# Tuning a minibinder against a Rothia DivIVA domain repeat protein

The target was a DivIVA domain repeat protein from Rothia.

Target sequence: MASTTHGGGFARAGETEPGYKRSEVDRLFTRLAEDYEKLSGAAELPEDLYTSRRIRQVVFREEPGGYQLDVVDRALEKIEERFAKLERSRYIEAYGLDNWERSLVETGELLAGRLERPAGERFRRPSKRRHMGYFVGDVDAICDRVYAQLNSEEPLDPSVVRHAKFRPASGTVSYEESQVDAFLDRCIELLQDLL

Starting minibinder: MPSPDSPAGRFIRKLYRRGDELRRRSDDLRARLLARIPGMAPFFAAAERLLEKLDAAEGDEDGTIVFSIMDYLALLKAVLDIKEEARRRQ

Co-folded model of the target and the binder:
């Protein structure tokens, strides 16, 4: 990364095509650069520091001619991974390797317990039948991929989960969105920690 | 399968009896170790699960043994549990 590179270097979508709102992207990446330096140093960390988890939750508005979605998404994935590695290193320094390893074990057991449930039975239905959820078939397919990675049948690849898309559904063929989202975030976390 | 009274049948039963004796010796050793070091129980449980995978692989056409991330986490748990028990027993 060149030290003289100016911000706003992401490729733009076409003039009438939707892209990420440039002001929001530029503001976030400036803030992430600052927070990365704090995370890399020995100084006390502020409570409002971005974390790898918070980076995964970022949502940008879209605007015509904004930044290309794929380019920004790929950049965020790389930054998230770098944040996660620093977070791990600081945790181990502060709490020790045994506590870190205990955390990995506990997360692995939690995730495996749900992943081992039969297809269609991994998550609850939306609390009200009229509420939209995720189609069970799409969610279960991603869960099968995660389980295959944990059984070393596929390479570890958090992007499979990160890029998953789920068709909307309701009633008995749907899972509650919030429960699925929280679980899959934990899957990404574990898979990144094992890399 | 040979008749039980045939020489082959008697030889086969002798082999099974020896296998049973070796299994009993291993169980006895495990029991004595657990009596002295109760924290070893999770380690033996994890080891038994891996041995079951070995048995299943030998019965499979592929015969390949895969040491997975889940196997690693199970062994790691056992080691951490032993360490915690040792610390608490001082």
């Amino acid at each position: 990364m060149a030290s003289t590179t100016h911000g706003g270097g992401f490729a733009r979508a076409g003039e009438t095509e939707p892209g990420y709102k440039r002001s929001e992207v530029d503001r976030l990446f400036t803030r992430l650069a600052e927070d990365y330096e704090k995370l890399s140093g020995a100084a006390e960390l502020p409570e409002d520091l971005y974390t790898s988890r918070r980076i995964r939750q970022v949502v940008f508005r879209e605007e015509p001619g904004g930044y290309q979605l794929d380019v920004v998404d790929r950049a965020l994935e790389k930054i998230e991974e770098r944040f996660a590695k620093l977070e791990r290193s600081r945790y181990i320094e502060a709490y020790g390797l045994d506590n870190w390893e205990r955390s990995l074990v506990e997360t692995g057991e939690l995730l495996a317990g749900r992943l081992e449930r039969p297809a269609g039975e991994r998550f609850r239905r939306p609390s009200k039948r009229r509420h939209m959820g995720y189609f069970v078939g799409d969610v279960d397919a991603i869960c099968d991929r995660v389980y295959a990675q944990l059984n070393s049948e596929e390479p570890l690849d958090p992007s499979v989960v990160r890029h998953a898309k789920f068709r909307p559904a309701s009633g008995t063929v749907s899972y509650e969105e919030s429960q699925v989202d929280a679980f899959l975030d934990r899957c990404i976390e574990l898979l990144q920690d094992l890399l | 399968m040979p008749s039980p009274d045939s020489p082959a049948g008697r030889f086969i039963r002798k082999l099974y009896r020896r296998g049973d004796e070796l299994r009993r010796r291993s169980d006895d050793l495990r029991a004595r170790l657990l009596a002295r070091i109760p924290g070893m129980a999770p380690f033996f449980a994890a080891a038994e699960r891996l041995l079951e995978k070995l048995d299943a692989a030998e019965g499979d056409e592929d015969g390949t043994i895969v040491f997975s991330i889940m196997d690693y986490l199970a062994l790691l748990k056992a080691v951490l549990d032993i360490k915690e028990e040792a610390r608490r027993r001082q």

All structures and binding effects here were computed rather than measured, and the predictions may be mistaken.

## Along the binder's third helix

Trial 1, Lys83His, decreased predicted affinity relative to the starting design, the first incumbent. Lys83, in the binder's helix 3, had formed a salt bridge with the target's Asp98. Histidine is shorter and mostly uncharged, but the variant could not be placed reliably on the target, so the cause remained uncertain.

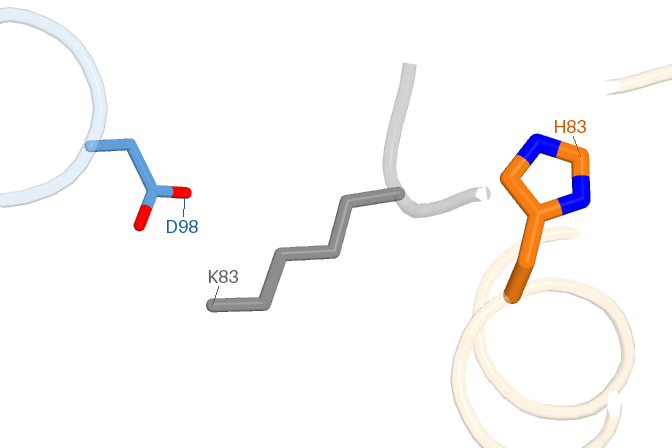
Lys83His overlaid on the incumbent's pose near target Asp98, with the old side chain in gray, the new one in orange and the target residue in blue. These views use one predicted model apiece and draw its polar contacts as dashes; the text follows the consensus of the predictions, so the two can differ.

Trial 2, Ile69Val+Leu80Asn, was expected to hurt. The binder's Ile69 had nestled against target Leu150, Leu156 and Leu194, while its Leu80 lay across target Asp98, Glu101 and Arg102. No trustworthy pose emerged. Both swaps removed nonpolar surface, which may have loosened the packing, but neither could be blamed alone.

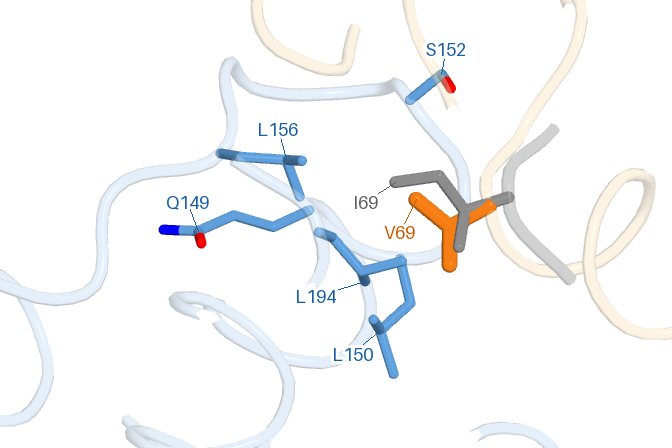
Ile69Val among target Leu150, Leu156 and Leu194.

With Met70Tyr+Lys77Leu in trial 3, predicted affinity decreased. The binder's Met70 had rested on target Ala112 and Leu150, and its Lys77 on target Val105 and Glu109. A rigid ring may have fitted less easily than flexible methionine, and leucine gave up a positive charge beside an acid. The new contacts were unresolved.

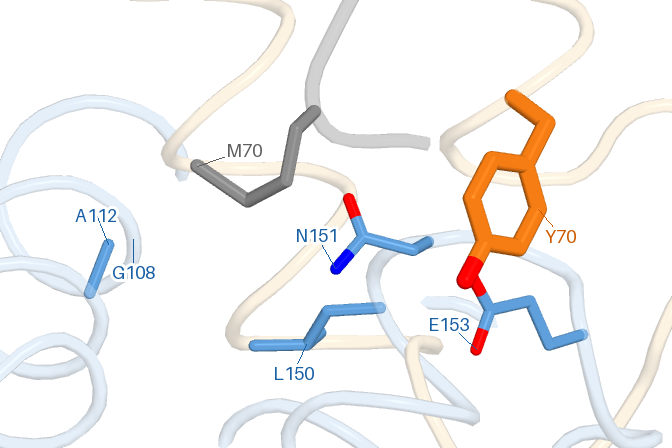
Met70Tyr overlaid on the incumbent's pose near target Ala112, Leu150 and Asn151.

Trial 4 tested Leu80Tyr alone, and it was expected to hurt. Besides its side-chain packing, the binder's Leu80 had made a backbone hydrogen bond to target Arg102. The variant had no dependable pose, but a bulky ring plausibly sat less well than leucine against the target's helix.

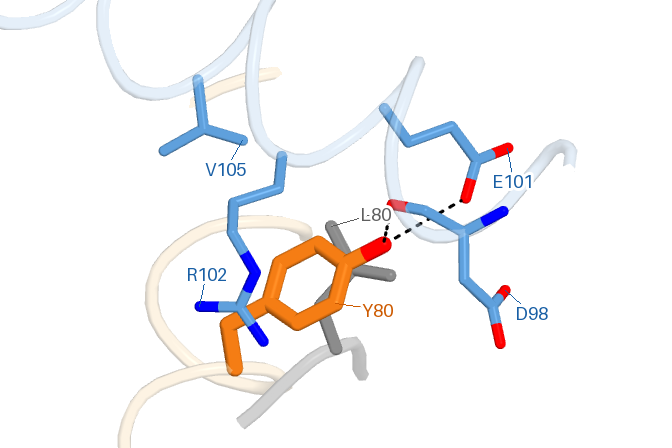
Leu80Tyr beside target Asp98, Glu101, Arg102 and Val105.

Lys83Asn, in trial 5, left predicted affinity about the same, and the incumbent stayed. Asparagine cannot form lysine's salt bridge with target Asp98, so lost charge alone probably did not explain the histidine result. This variant's placement was also uncertain.

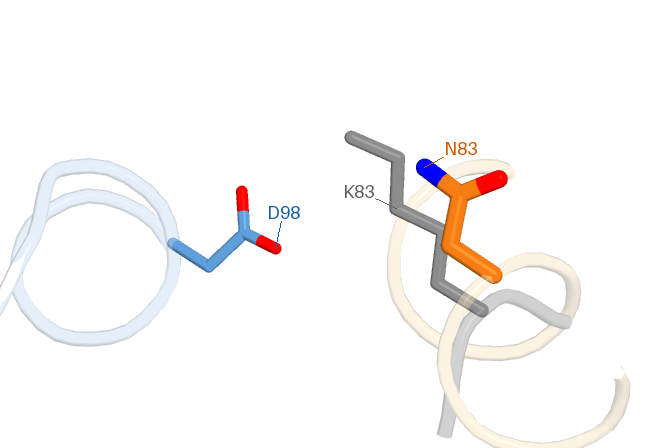
Lys83Asn near target Asp98.

Trial 6, Leu76Met+Lys77Glu, decreased predicted affinity. The binder's Leu76 had leaned on target Glu101 and Val105, next to Lys77. Reversing the charge at position 77 could have repelled target Glu109, though with paired swaps and no firm pose this remained an inference.

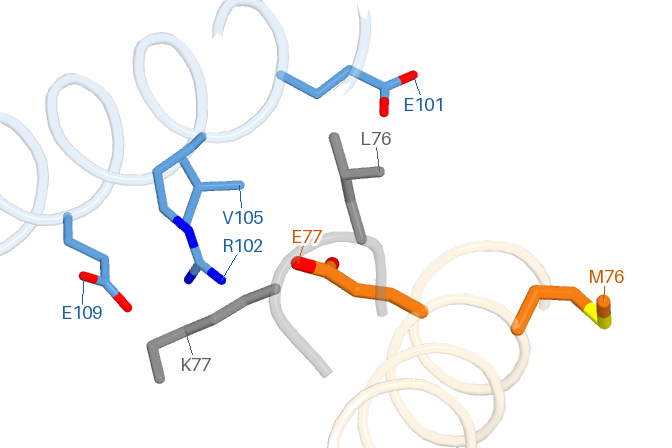
Leu76Met+Lys77Glu overlaid on the incumbent's pose near target Glu101, Val105 and Glu109.

In trial 7, Leu76Tyr+Leu80Phe was expected to hurt. Both binder leucines had lain against the target helix around Glu101, and the contacts of their replacements could not be established. As in trial 4, aromatic rings may have been too bulky there.

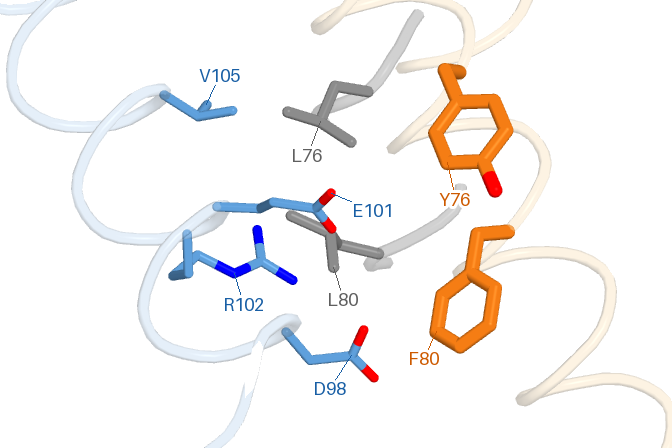
Leu76Tyr+Leu80Phe overlaid on the incumbent's pose against target Asp98, Glu101, Arg102 and Val105.

Trial 8 combined Val66Ile+Lys77Tyr, and predicted affinity decreased. Val66, in the binder loop before helix 3, had touched target Ser152. The variant found no convincing position. Losing the flexible, positive lysine near target Glu109 was one possible cause, and the larger loop residue another.

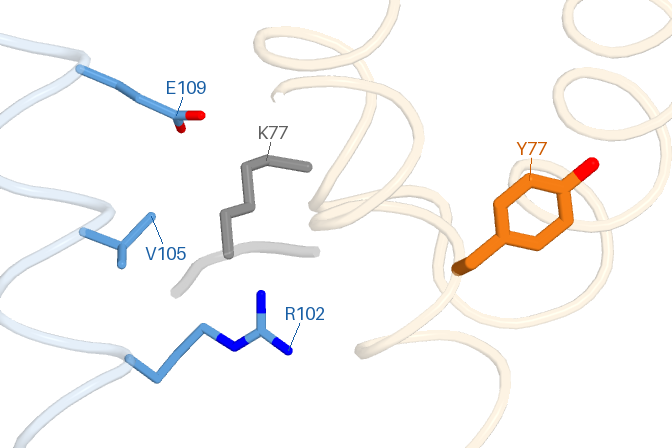
Lys77Tyr overlaid on the incumbent's pose near target Arg102, Val105 and Glu109.

## The loop and the rim of the interface

Trial 9, Ser26Thr+Phe67Met, increased predicted affinity greatly and became the incumbent. Binder position 26, in helix 1, had no lasting target contact before or after. In the loop, Phe67 had grazed target Ser152, and Met67 only brushed target Glu153.

The larger change was a shift in pose that brought in the binder's helix 1. Its Phe11 now met target Leu195, its Arg18 lay against target Leu194, and its Arg25 formed a salt bridge with target Glu101. This broader interface probably accounted for the gain, though which swap prompted it was unclear.

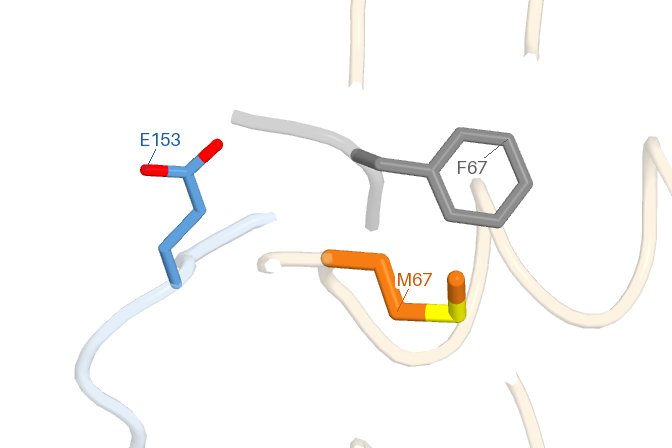
Phe67Met beside target Glu153.

Ala8Gly, in trial 10, was expected to help and was carried forward. Both alanine and glycine at this helix 1 position only skimmed target Pro155. Elsewhere, binder Val66 lost contact with target Glu153, and binder Met70 with target Asn151. Removing a methyl group may have eased the helix's approach, but the contacts did not explain the gain.

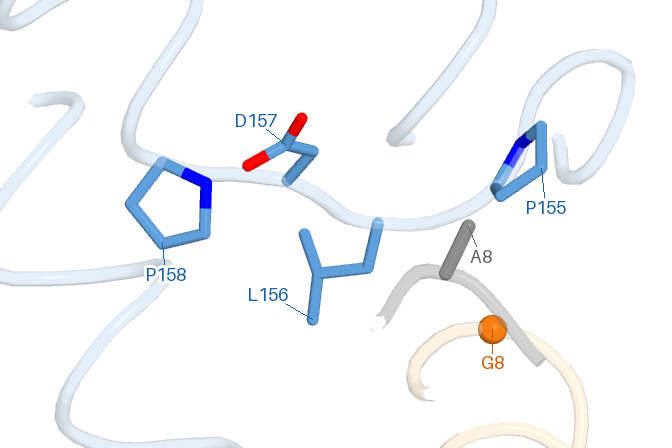
Ala8Gly near target Pro155, Leu156, Asp157 and Pro158.

In trial 11, Ala35Pro+Met67Phe increased predicted affinity and gave a new incumbent. Binder position 35, in helix 1, made no persistent target contact as either residue, and position 67 grazed target Ser152 both before and after. The contacts again offered no explanation. With the original phenylalanine restored, Met67 was evidently not needed to keep the earlier gain in this setting.

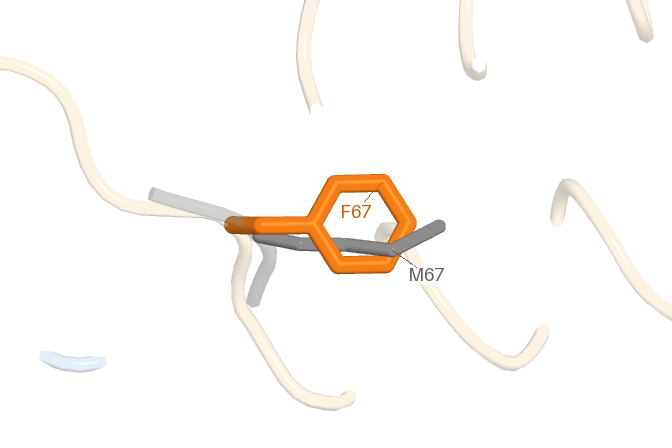
Met67Phe, with no target residue near enough to be drawn.

## The charged patch and the leucine cluster

Trial 12, Lys77Tyr+Lys83Arg, decreased predicted affinity sharply. In the incumbent, Lys77 lay across target Val105 and Glu109, and Lys83 paired with target Asp98. The variant could not be placed with confidence. Because arginine kept the positive charge, suspicion fell on the tyrosine, also present in trial 8, but that swap was never tested alone.

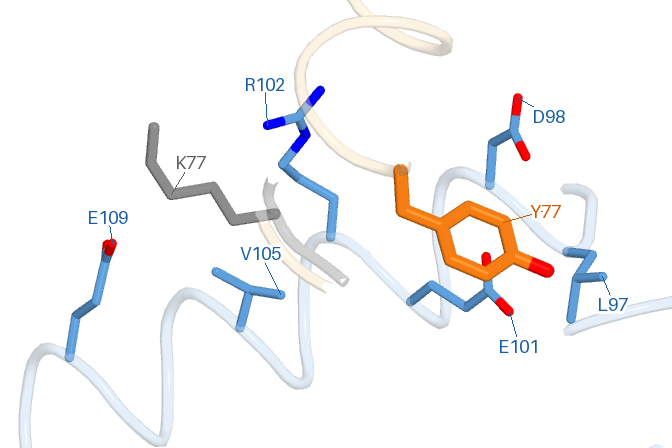
Lys77Tyr overlaid on the incumbent's pose, with target residues including Arg102, Val105 and Glu109.

Phe11Leu+Glu84Asp, in trial 13, was expected to make little difference and was not kept. Binder Leu11 retained phenylalanine's contacts with target Leu156 and Leu195 but missed Leu194. Binder Asp84 preserved the salt bridge with target Arg102. That arginine lost its bonds to the binder's Asp81 and Leu80 backbone, and the binder's like-charged Arg87 came close to it. Keeping each side chain's character may have been enough.

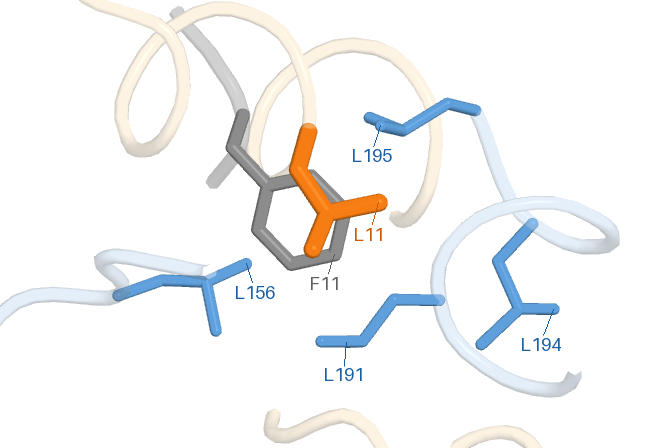
Phe11Leu among target Leu156, Leu191, Leu194 and Leu195.

Trial 14, Ser68Arg+Leu76Met, was expected to hurt badly. The binder's small loop residue Ser68 had sat against target Asn151, and its Leu76 against target Glu101 and Val105. No reliable pose showed the new contacts. Arginine may have crowded the loop, but Leu76Met had also been part of a losing pair in trial 6, so either could have contributed.

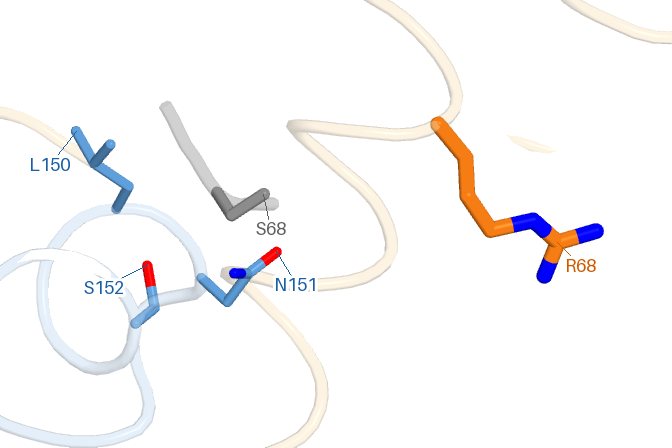
Ser68Arg overlaid on the incumbent's pose near target Leu150, Asn151 and Ser152.

With Asp81Asn in trial 15, predicted affinity held roughly steady, and the incumbent stayed. The neutral amide lost the salt bridge with target Arg102, and binder Phe11 drew away from target Leu156 and Leu194. Meanwhile, binder Lys77 gained a salt bridge with target Glu109 and binder Ile69 reached target Gln149, which may have compensated.

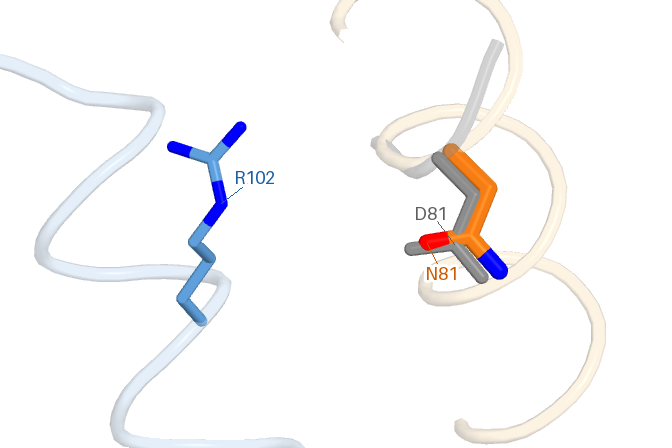
Asp81Asn near target Arg102.

Trial 16, Pro42Ala+Glu84Arg, left predicted affinity essentially unchanged and was set aside. Position 42, in the binder's helix 2, had no stable target contact either way. At position 84, a salt bridge with target Arg102 became a meeting of positive charges, and binder Asp81 lost its bridge too. The contacts looked worse than the outcome, suggesting that these bridges contributed little, as is common for charges exposed to water.

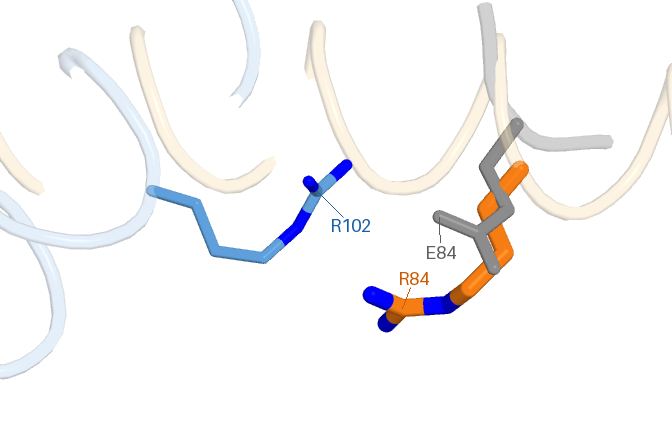
Glu84Arg beside target Arg102.

In trial 17, Ile69Pro+Lys83Met was expected neither to help nor to hurt appreciably, and the incumbent stood. Binder Pro69 still touched target Leu150 but lost the backbone hydrogen bond to it, consistent with proline's missing amide hydrogen. It also no longer reached target Leu156 or Leu194, while binder Met83 only brushed target Asp98. New contacts may have offset this: binder Leu73 met target Leu194, and binder Arg18 hydrogen-bonded to the backbone of target Leu195.

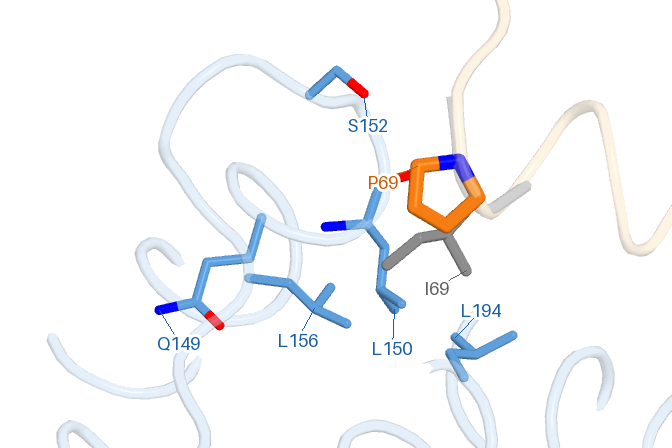
Ile69Pro among target Leu150, Leu156 and Leu194.

## The whole interface

The best design came from trial 11 and carried Ala8Gly+Ser26Thr+Ala35Pro. Its predicted affinity was far above that of the start, and its interface was modelled with confidence.

Final sequence: MPSPDSPGGRFIRKLYRRGDELRRRTDDLRARLLPRIPGMAPFFAAAERLLEKLDAAEGDEDGTIVFSIMDYLALLKAVLDIKEEARRRQ

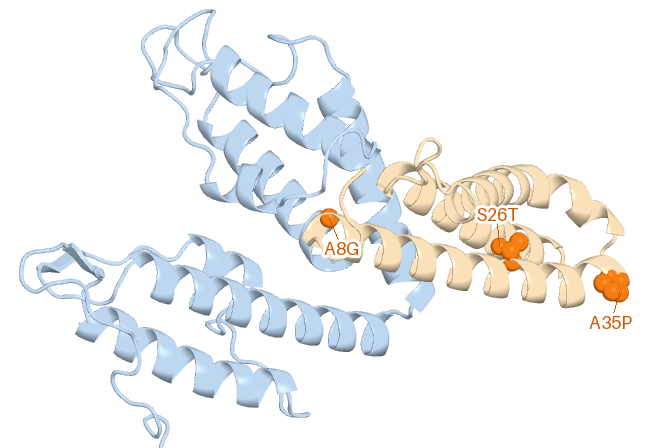
The final complex, with the target in pale blue, the binder in pale orange and the side chains that differ from the start as orange spheres.

The predictions favored a binder that engaged this target with both helix 3 and helix 1. On helix 3, that meant nonpolar Ile69 and Met70 around target Leu150, and leucines at 73, 76 and 80 along the target helix from Asp98 to Val105. On helix 1, it meant a hydrophobic side chain at 11 facing the target's leucine cluster, Lys14 and Arg18 hydrogen-bonding to the target backbone from Asp193 to Leu195, and Arg25 paired with target Glu101. The retained swaps made little direct contact themselves and presumably acted through the binder's shape or placement.

The models also favored keeping the binder's Lys77 and small Ser68, although both were only ever changed alongside another swap. Individual charges at binder positions 81, 83 and 84 appeared dispensable, and proline was tolerated at 69 in one pairing. The predictions argued against histidine at 83, tyrosine at 80 and, less certainly, aromatic rings at 70, 76 and 77 or methionine at 76.